Q: One arginine sits on a strand amid the mostly hydrophobic residues of this site. How does the binder meet it? The target is a CYTH domain-containing protein from the Patescibacteria group: MRFRFPELTFSKTTTFIAFFQFLDNMMMDLRNAQMKNIESKFAVKGLDDIRLALKKDARFVGVLNQVDTYFNVMHGRLKIRQEGKKSEIIRYNRPDTKEVRISEYQHIRLPGKDVRLISGLLKKIFGMTVCVKKKRELWIKDQTRIHLDKVKGLGSFVELETVLSGISFSQGTKQHGIILKMLNPSSNQ

The starting design is a 63-residue minibinder: MTKEIVKELKESLEEGFKKYGKDVDEKIMKKFEEAMKEILSGDKNSPSALAALIKVILLVFVF

Backbone model:
Amino acid sequence: MRFRFPELTFSKTTTFIAFFQFLDNMMMDLRNAQMKNIESKFAVKGLDDIRLALKKDARFVGVLNQVDTYFNVMHGRLKIRQEGKKSEIIRYNRPDTKEVRISEYQHIRLPGKDVRLISGLLKKIFGMTVCVKKKRELWIKDQTRIHLDKVKGLGSFVELETVLSGISFSQGTKQHGIILKMLNPSSNQ
Amino acid sequence: MTKEIVKELKESLEEGFKKYGKDVDEKIMKKFEEAMKEILSGDKNSPSALAALIKVILLVFVF
């Protein structure tokens, strides 16, 4: 509970209470929305062989066009993702360069009307590093999201995200490793 | 009015950061303060934009 001064005027005391409640609700929402994934990413020359392998064992979900704008924060990553009619702010940390990595992240829904304003303000606060445009195919097997990405100016990539909600780290690591070996037998980073 | 609201919100955020043991770059906090003023002034007064900015502050400095 935040500190309060009983000698404050009713109007000022009411304002402090409203701000504290507002901030506490936001903190609770952000804490509850934190997610963990096991992640791997590798470059590929083309996606056709990957698709053939996935048709046997995974479910095709759809195609997404994504524009990601990154900002220069002191730690971790911060970006705005625009995807069709949806926009969101994504905060995440990814600790190292190991083939299998744990990523912790949160999403904030951003109304389309606010995208330009918030993007400009975040650029003023942190600076902008890069804007990345890609076409993403989404496939799902068990708890693993399999992204087939064509990234403008950079080529094609496969990204695996094994969601740890509802499974143990050990179960997730095993599942992730099996799928990674299937799609990238050489296992690179 | 806008100046007073921004001052109180900034103070509440700074008190919260102290609770979590987080040091916040004063230069960055100034830029957040100016961003909050821009949102709250004139035609840019958007409650959803202000909420998004506050969530970013929390994500960057607490999480």

A: That is target R91, which hydrogen-bonds to the backbone of binder L59 in helix 3. The same helix lies against target M26, M27 and L30, while helix 2 covers target L121, I125 and F126. All structures and binding effects here are computed, not measured. Each mutant is compared with the reference, the best design so far.

Q: Binder A52, in helix 3, rests on target I118. Is A52L an upgrade or a downgrade?

A: Neither; a sideways move is predicted, and the reference stays. Leucine also reaches target D114, but binder S46 loses its hydrogen bond there, so gains and losses may cancel.

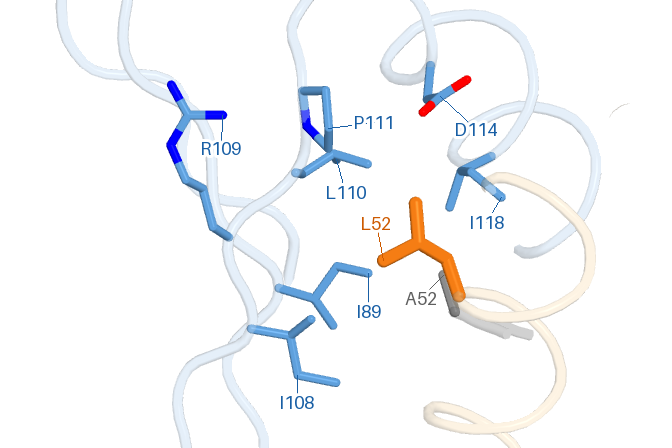
A52L, with the old side chain gray, the new one orange, and target residues including D114 and I118 blue. The close-ups each come from a single predicted structure, whose polar contacts are dashed; the text follows the consensus of the predictions, so the two can differ.

Q: Next come G16T and I54L. Binder G16, in helix 1, has no steady contact, and I54, in helix 3, touches target M26. True or false: this mutant binds less tightly than the reference.

A: False; it is predicted to bind more tightly and becomes the reference. Leucine spans target L23 and M26, while threonine grazes target F20, L23 and M27. Fuller coverage of this hydrophobic patch probably helps, though neither replacement can be credited alone.

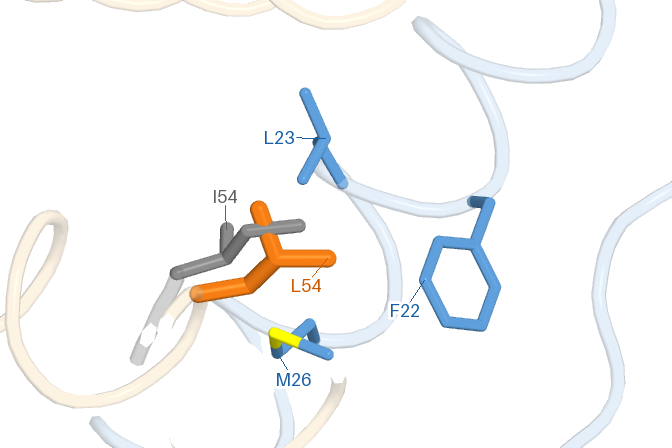
I54L beside target F22, L23 and M26.

Q: Binder E15, in helix 1, lies against target F16 and F20. Your call on E15A: keep, cut or indifferent?

A: Indifferent; predicted binding is flat, so E15 stays. Alanine touches both rings too, suggesting that the carboxylate adds little.

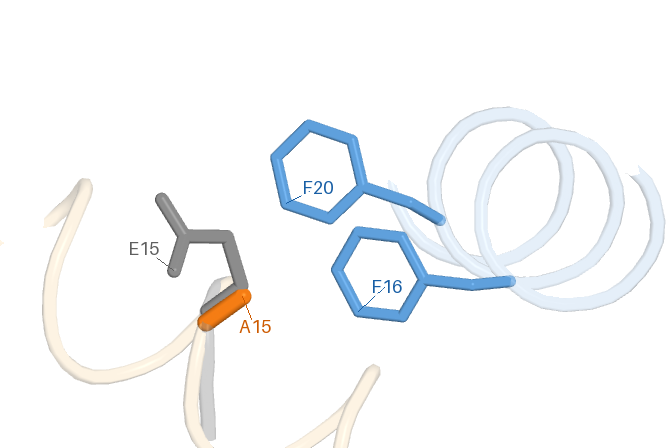
E15A beside target F16 and F20.

Q: In helix 1, binder L9 touches target F19 and binder L13 touches target L23. L9R with L13I: gain, loss or wash?

A: A large predicted loss. Arginine finds no steady partner, isoleucine meets target F20 instead, and the binder shifts position. A charge probably suits this aromatic surface poorly, but the isoleucine may share the blame.

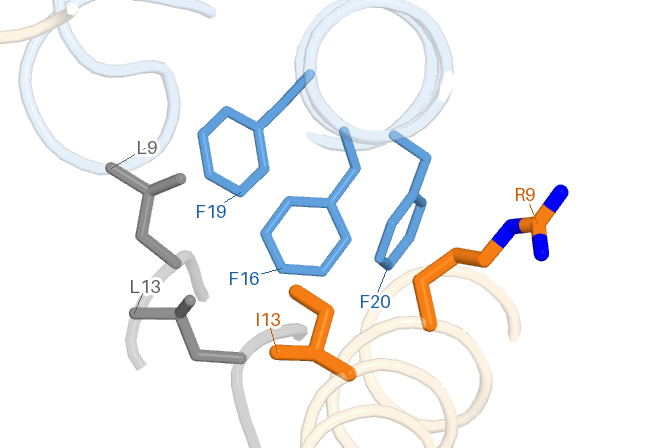
L9R and L13I near target F16, F19 and F20, with the old binder laid onto the new pose.

Q: Binder I5, in helix 1, contacts target L8 and F19. Binder L58, in helix 3, contacts target M26, M27 and L30. What should I5L with L58I do to complex formation?

A: They are predicted to leave it unaffected and are not retained. Position 5 keeps only target F19, and position 58 keeps its partners. Swapping similar hydrophobic shapes seems tolerable here.

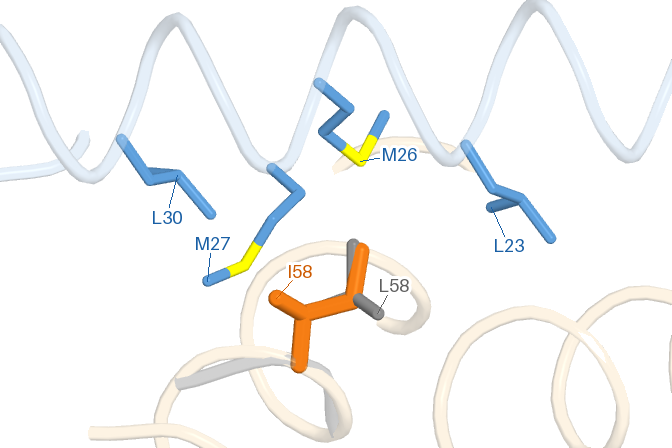
L58I among target L23, M26, M27 and L30.

Q: In helix 1, binder E8 lies along target K12, T15 and F19, and binder T16 brushes target F20, L23 and M27. With E8L and T16K, is binding increased, decreased or unchanged?

A: Unchanged, as modelled, so neither carries forward. Leucine keeps the same neighbours, and lysine forms a salt bridge with target D24. Binder K19 loses its own bridge to that aspartate, so one pairing may simply replace another.

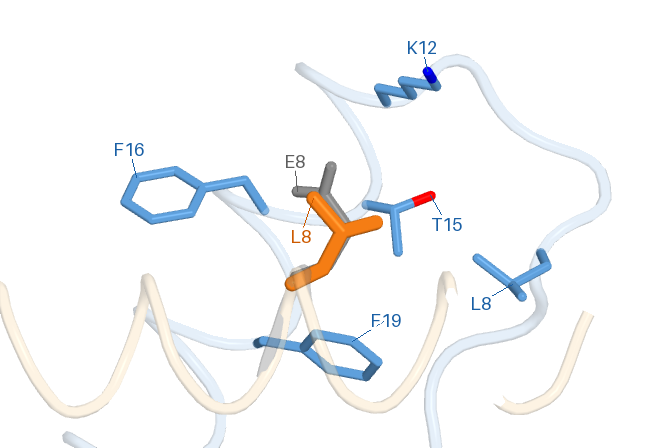
E8L beside target K12, T15 and F19.

Q: Binder I28, in helix 2, just reaches target I125, and the binder's terminal F63 rests on target M27, L30 and R31. Is I28L with F63Y an upgrade or a downgrade?

A: Neither, by prediction; the reference stands. Leucine remains peripheral, while tyrosine hydrogen-bonds to target Q34 and Q106. The backbone bond from binder L59 to target R91 disappears, perhaps offsetting that gain.

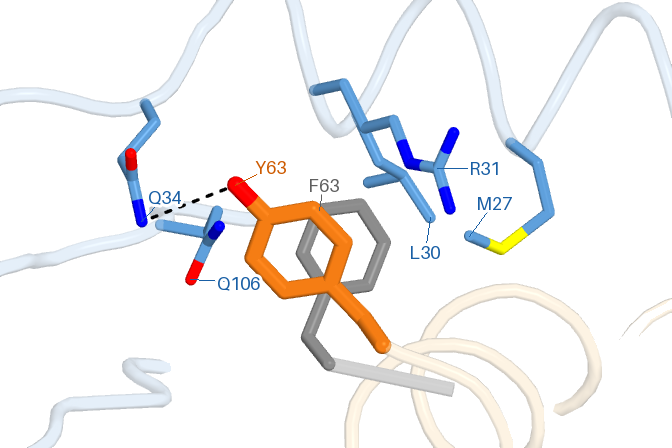
F63Y among target M27, R31, Q34 and Q106.

Q: Back to binder I5, against target L8 and F19. True or false: I5V binds less tightly than the reference.

A: False; computed binding is roughly equal, and I5 stays. The shorter valine keeps target F19 but loses target L8, which suggests that the latter contact matters little.

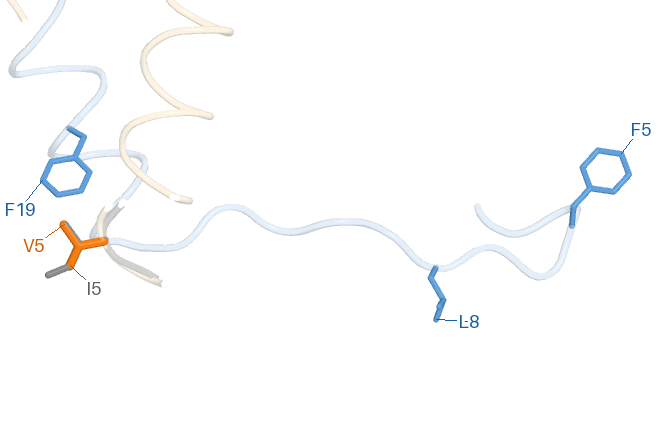
I5V near target F5, L8 and F19.

Q: Binder E11, in helix 1, touches target F16, and binder F63 still meets target M27, L30 and R31. E11P with F63Y: keep, cut or indifferent?

A: Cut; predicted binding worsens. Proline still touches target F16, tyrosine trades target L30 for Q106, and binder I5 leaves target F19. Proline lacks the backbone hydrogen that a helix uses, and F63Y was tolerated alongside I28L, so E11P is the likelier cause, though it is not isolated.

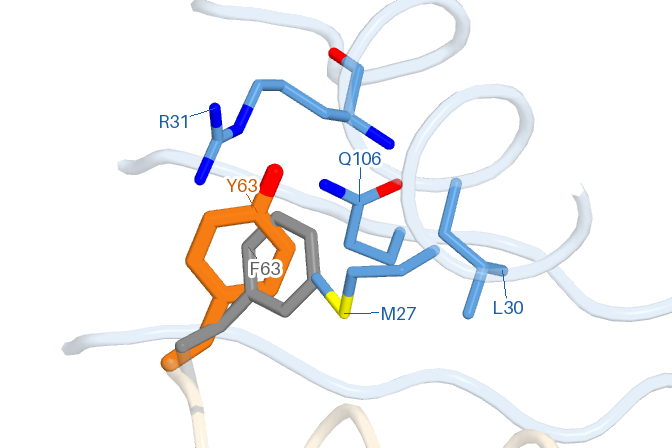
F63Y beside target M27, L30, R31 and Q106.

Q: Binder F32, in helix 2, sits against target I125 and F126. Quick check on F32I: gain, loss or wash?

A: A predicted gain, and this mutant becomes the reference. Isoleucine keeps target I125 and gives up F126, while binder V60 gains contact with target R91. The smaller side chain may let helix 3 settle better, but the contacts do not fully explain the result.

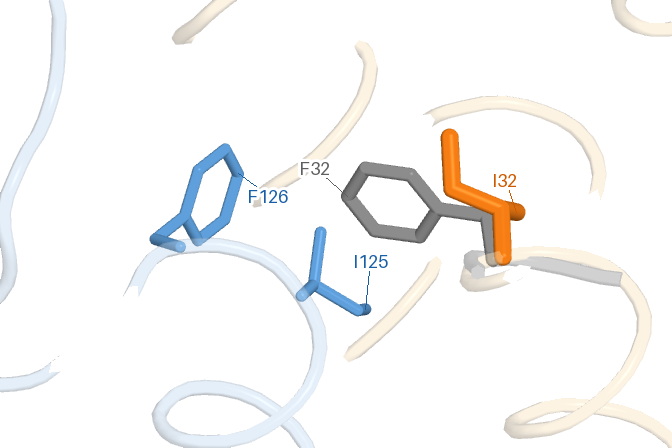
F32I beside target I125 and F126.

Q: In helix 3, binder A51 skims target M26, and binder L58 nestles among target M26, M27 and L30. How should A51F with L58D affect complex formation?

A: It is predicted to be strongly disfavoured. The binder shifts, with phenylalanine touching target L23. Aspartate bridges to target R31 but abandons M26 and L30. Placing a charge in a hydrophobic patch probably costs more than the bridge returns, and the bulky ring may also interfere.

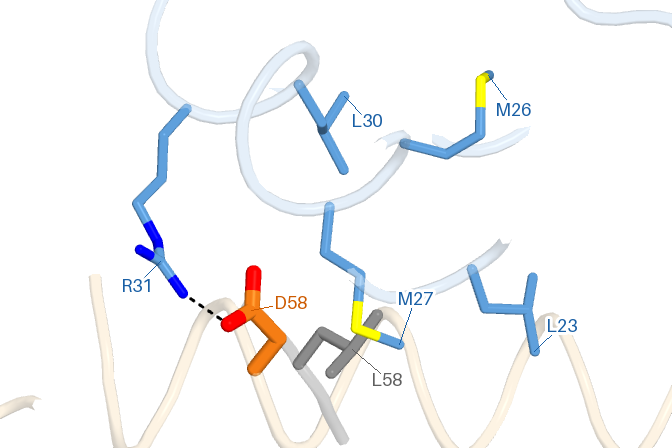
L58D among target M26, M27, L30 and R31.

Q: Binder E8 contacts target K12, T15 and F19, and binder V60, in helix 3, contacts target V73, R91 and F126. Classify binding with E8V and V60I: increased, decreased or unchanged?

A: Unchanged in the prediction, so neither is kept. Valine adds target F16 and isoleucine adds target L78, but the backbone bond to target R91 is lost, possibly cancelling the extra packing.

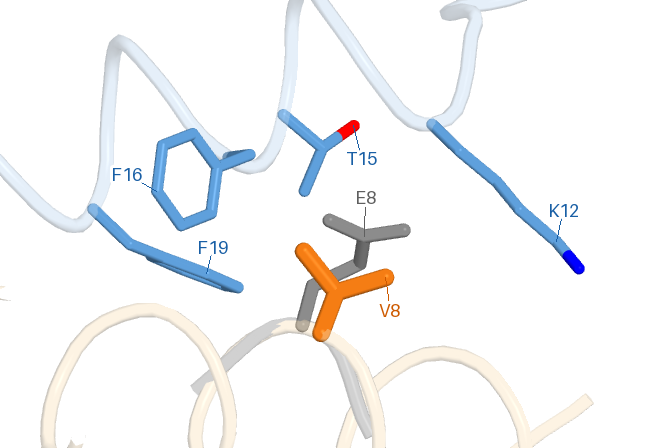
E8V beside target K12, T15, F16 and F19.

Q: Binder A35, in helix 2, faces target L121 and I125. Is A35M an upgrade or a downgrade?

A: A predicted downgrade. Methionine also reaches target K124, but binder I32, E38 and V60 lose their packing against target I125, L121 and R91, respectively. The longer side chain may prop the surfaces apart.

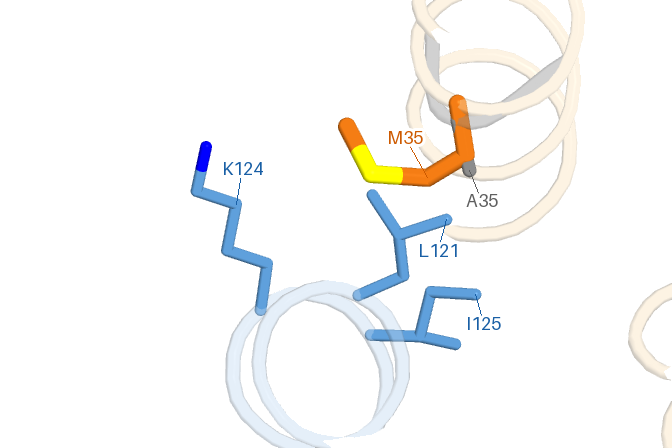
A35M beside target L121, K124 and I125.

Q: Binder L9 leans on target F19. True or false: L9Y binds less tightly than the reference.

A: False; binding is expected to be about equal, and L9 stays. Tyrosine touches target T15 and F19 and hydrogen-bonds to target E7. Binder I5 and E8 both lose target F19, so the ring may merely take over their share.

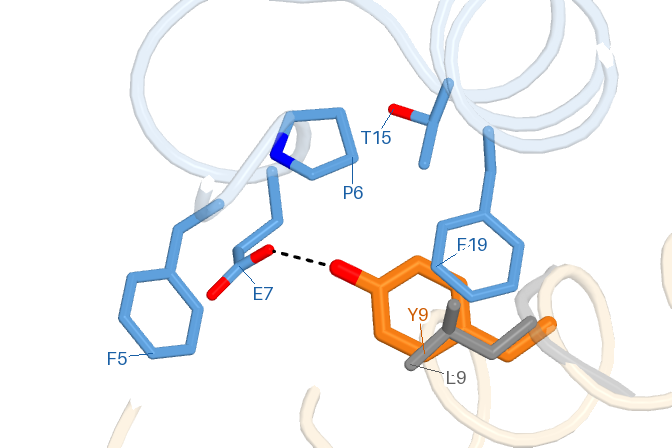
L9Y near target E7, T15 and F19.

Q: Binder E8 still lies along target K12, T15 and F19. Your call on E8N: keep, cut or indifferent?

A: Indifferent; modelled binding is flat. Asparagine keeps target T15 and F19 but loses K12. Together with the leucine and valine mutants, this suggests that position 8 needs no particular charge.

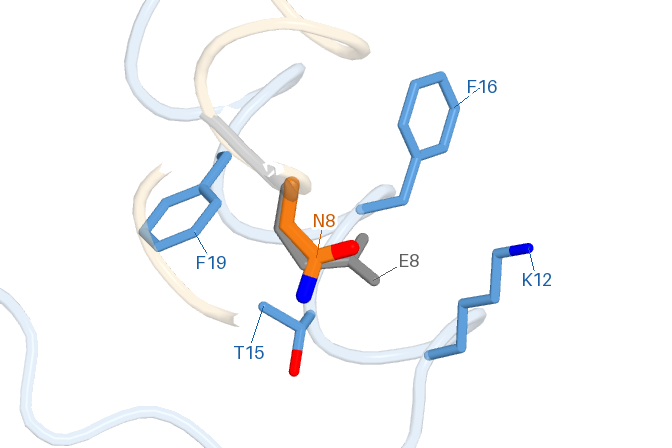
E8N beside target K12, T15, F16 and F19.

Q: Which design is best overall?

A: The one carrying G16T, F32I and I54L. It is predicted to bind far better than the start, with a confidently modelled interface: MTKEIVKELKESLEETFKKYGKDVDEKIMKKIEEAMKEILSGDKNSPSALAALLKVILLVFVF

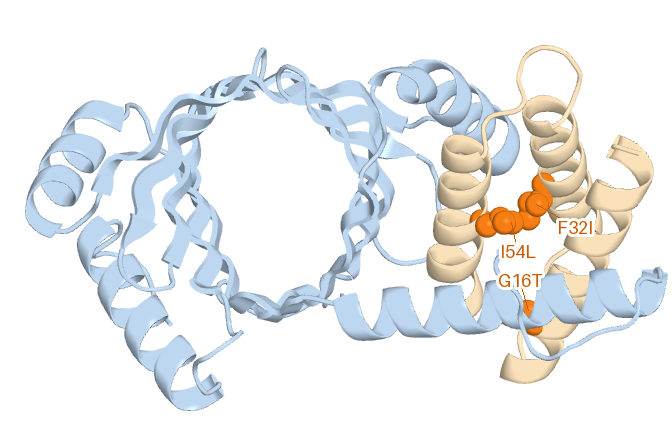
The whole complex, with the target pale blue, the binder pale orange, and side chains that differ from the start as orange spheres.

Q: What does this target want from a binder?

A: The predictions favour closely fitted hydrophobic side chains. Binder L9, L13, L54 and L58 cover the target's helical face from F19 to L30, while binder V56, L59 and V60 meet its strands, with the L59 backbone bonded to target R91. Leucine at binder position 54 is favoured together with threonine at 16. Against target L121 and I125, smaller does better: isoleucine over phenylalanine at binder position 32, and alanine over methionine at 35. Polar binder residues complete the interface, with K19 meeting target D24, E38 meeting target K124, and S46 and S48 meeting target D114.

Binder positions 5, 8 and 15 appear tolerant, and extra hydrogen bonds bring no predicted gain when other contacts give way. Judging from paired replacements, the predictions favour avoiding charges at binder positions 9 and 58, proline within helix 1, and possibly a bulky ring at 51.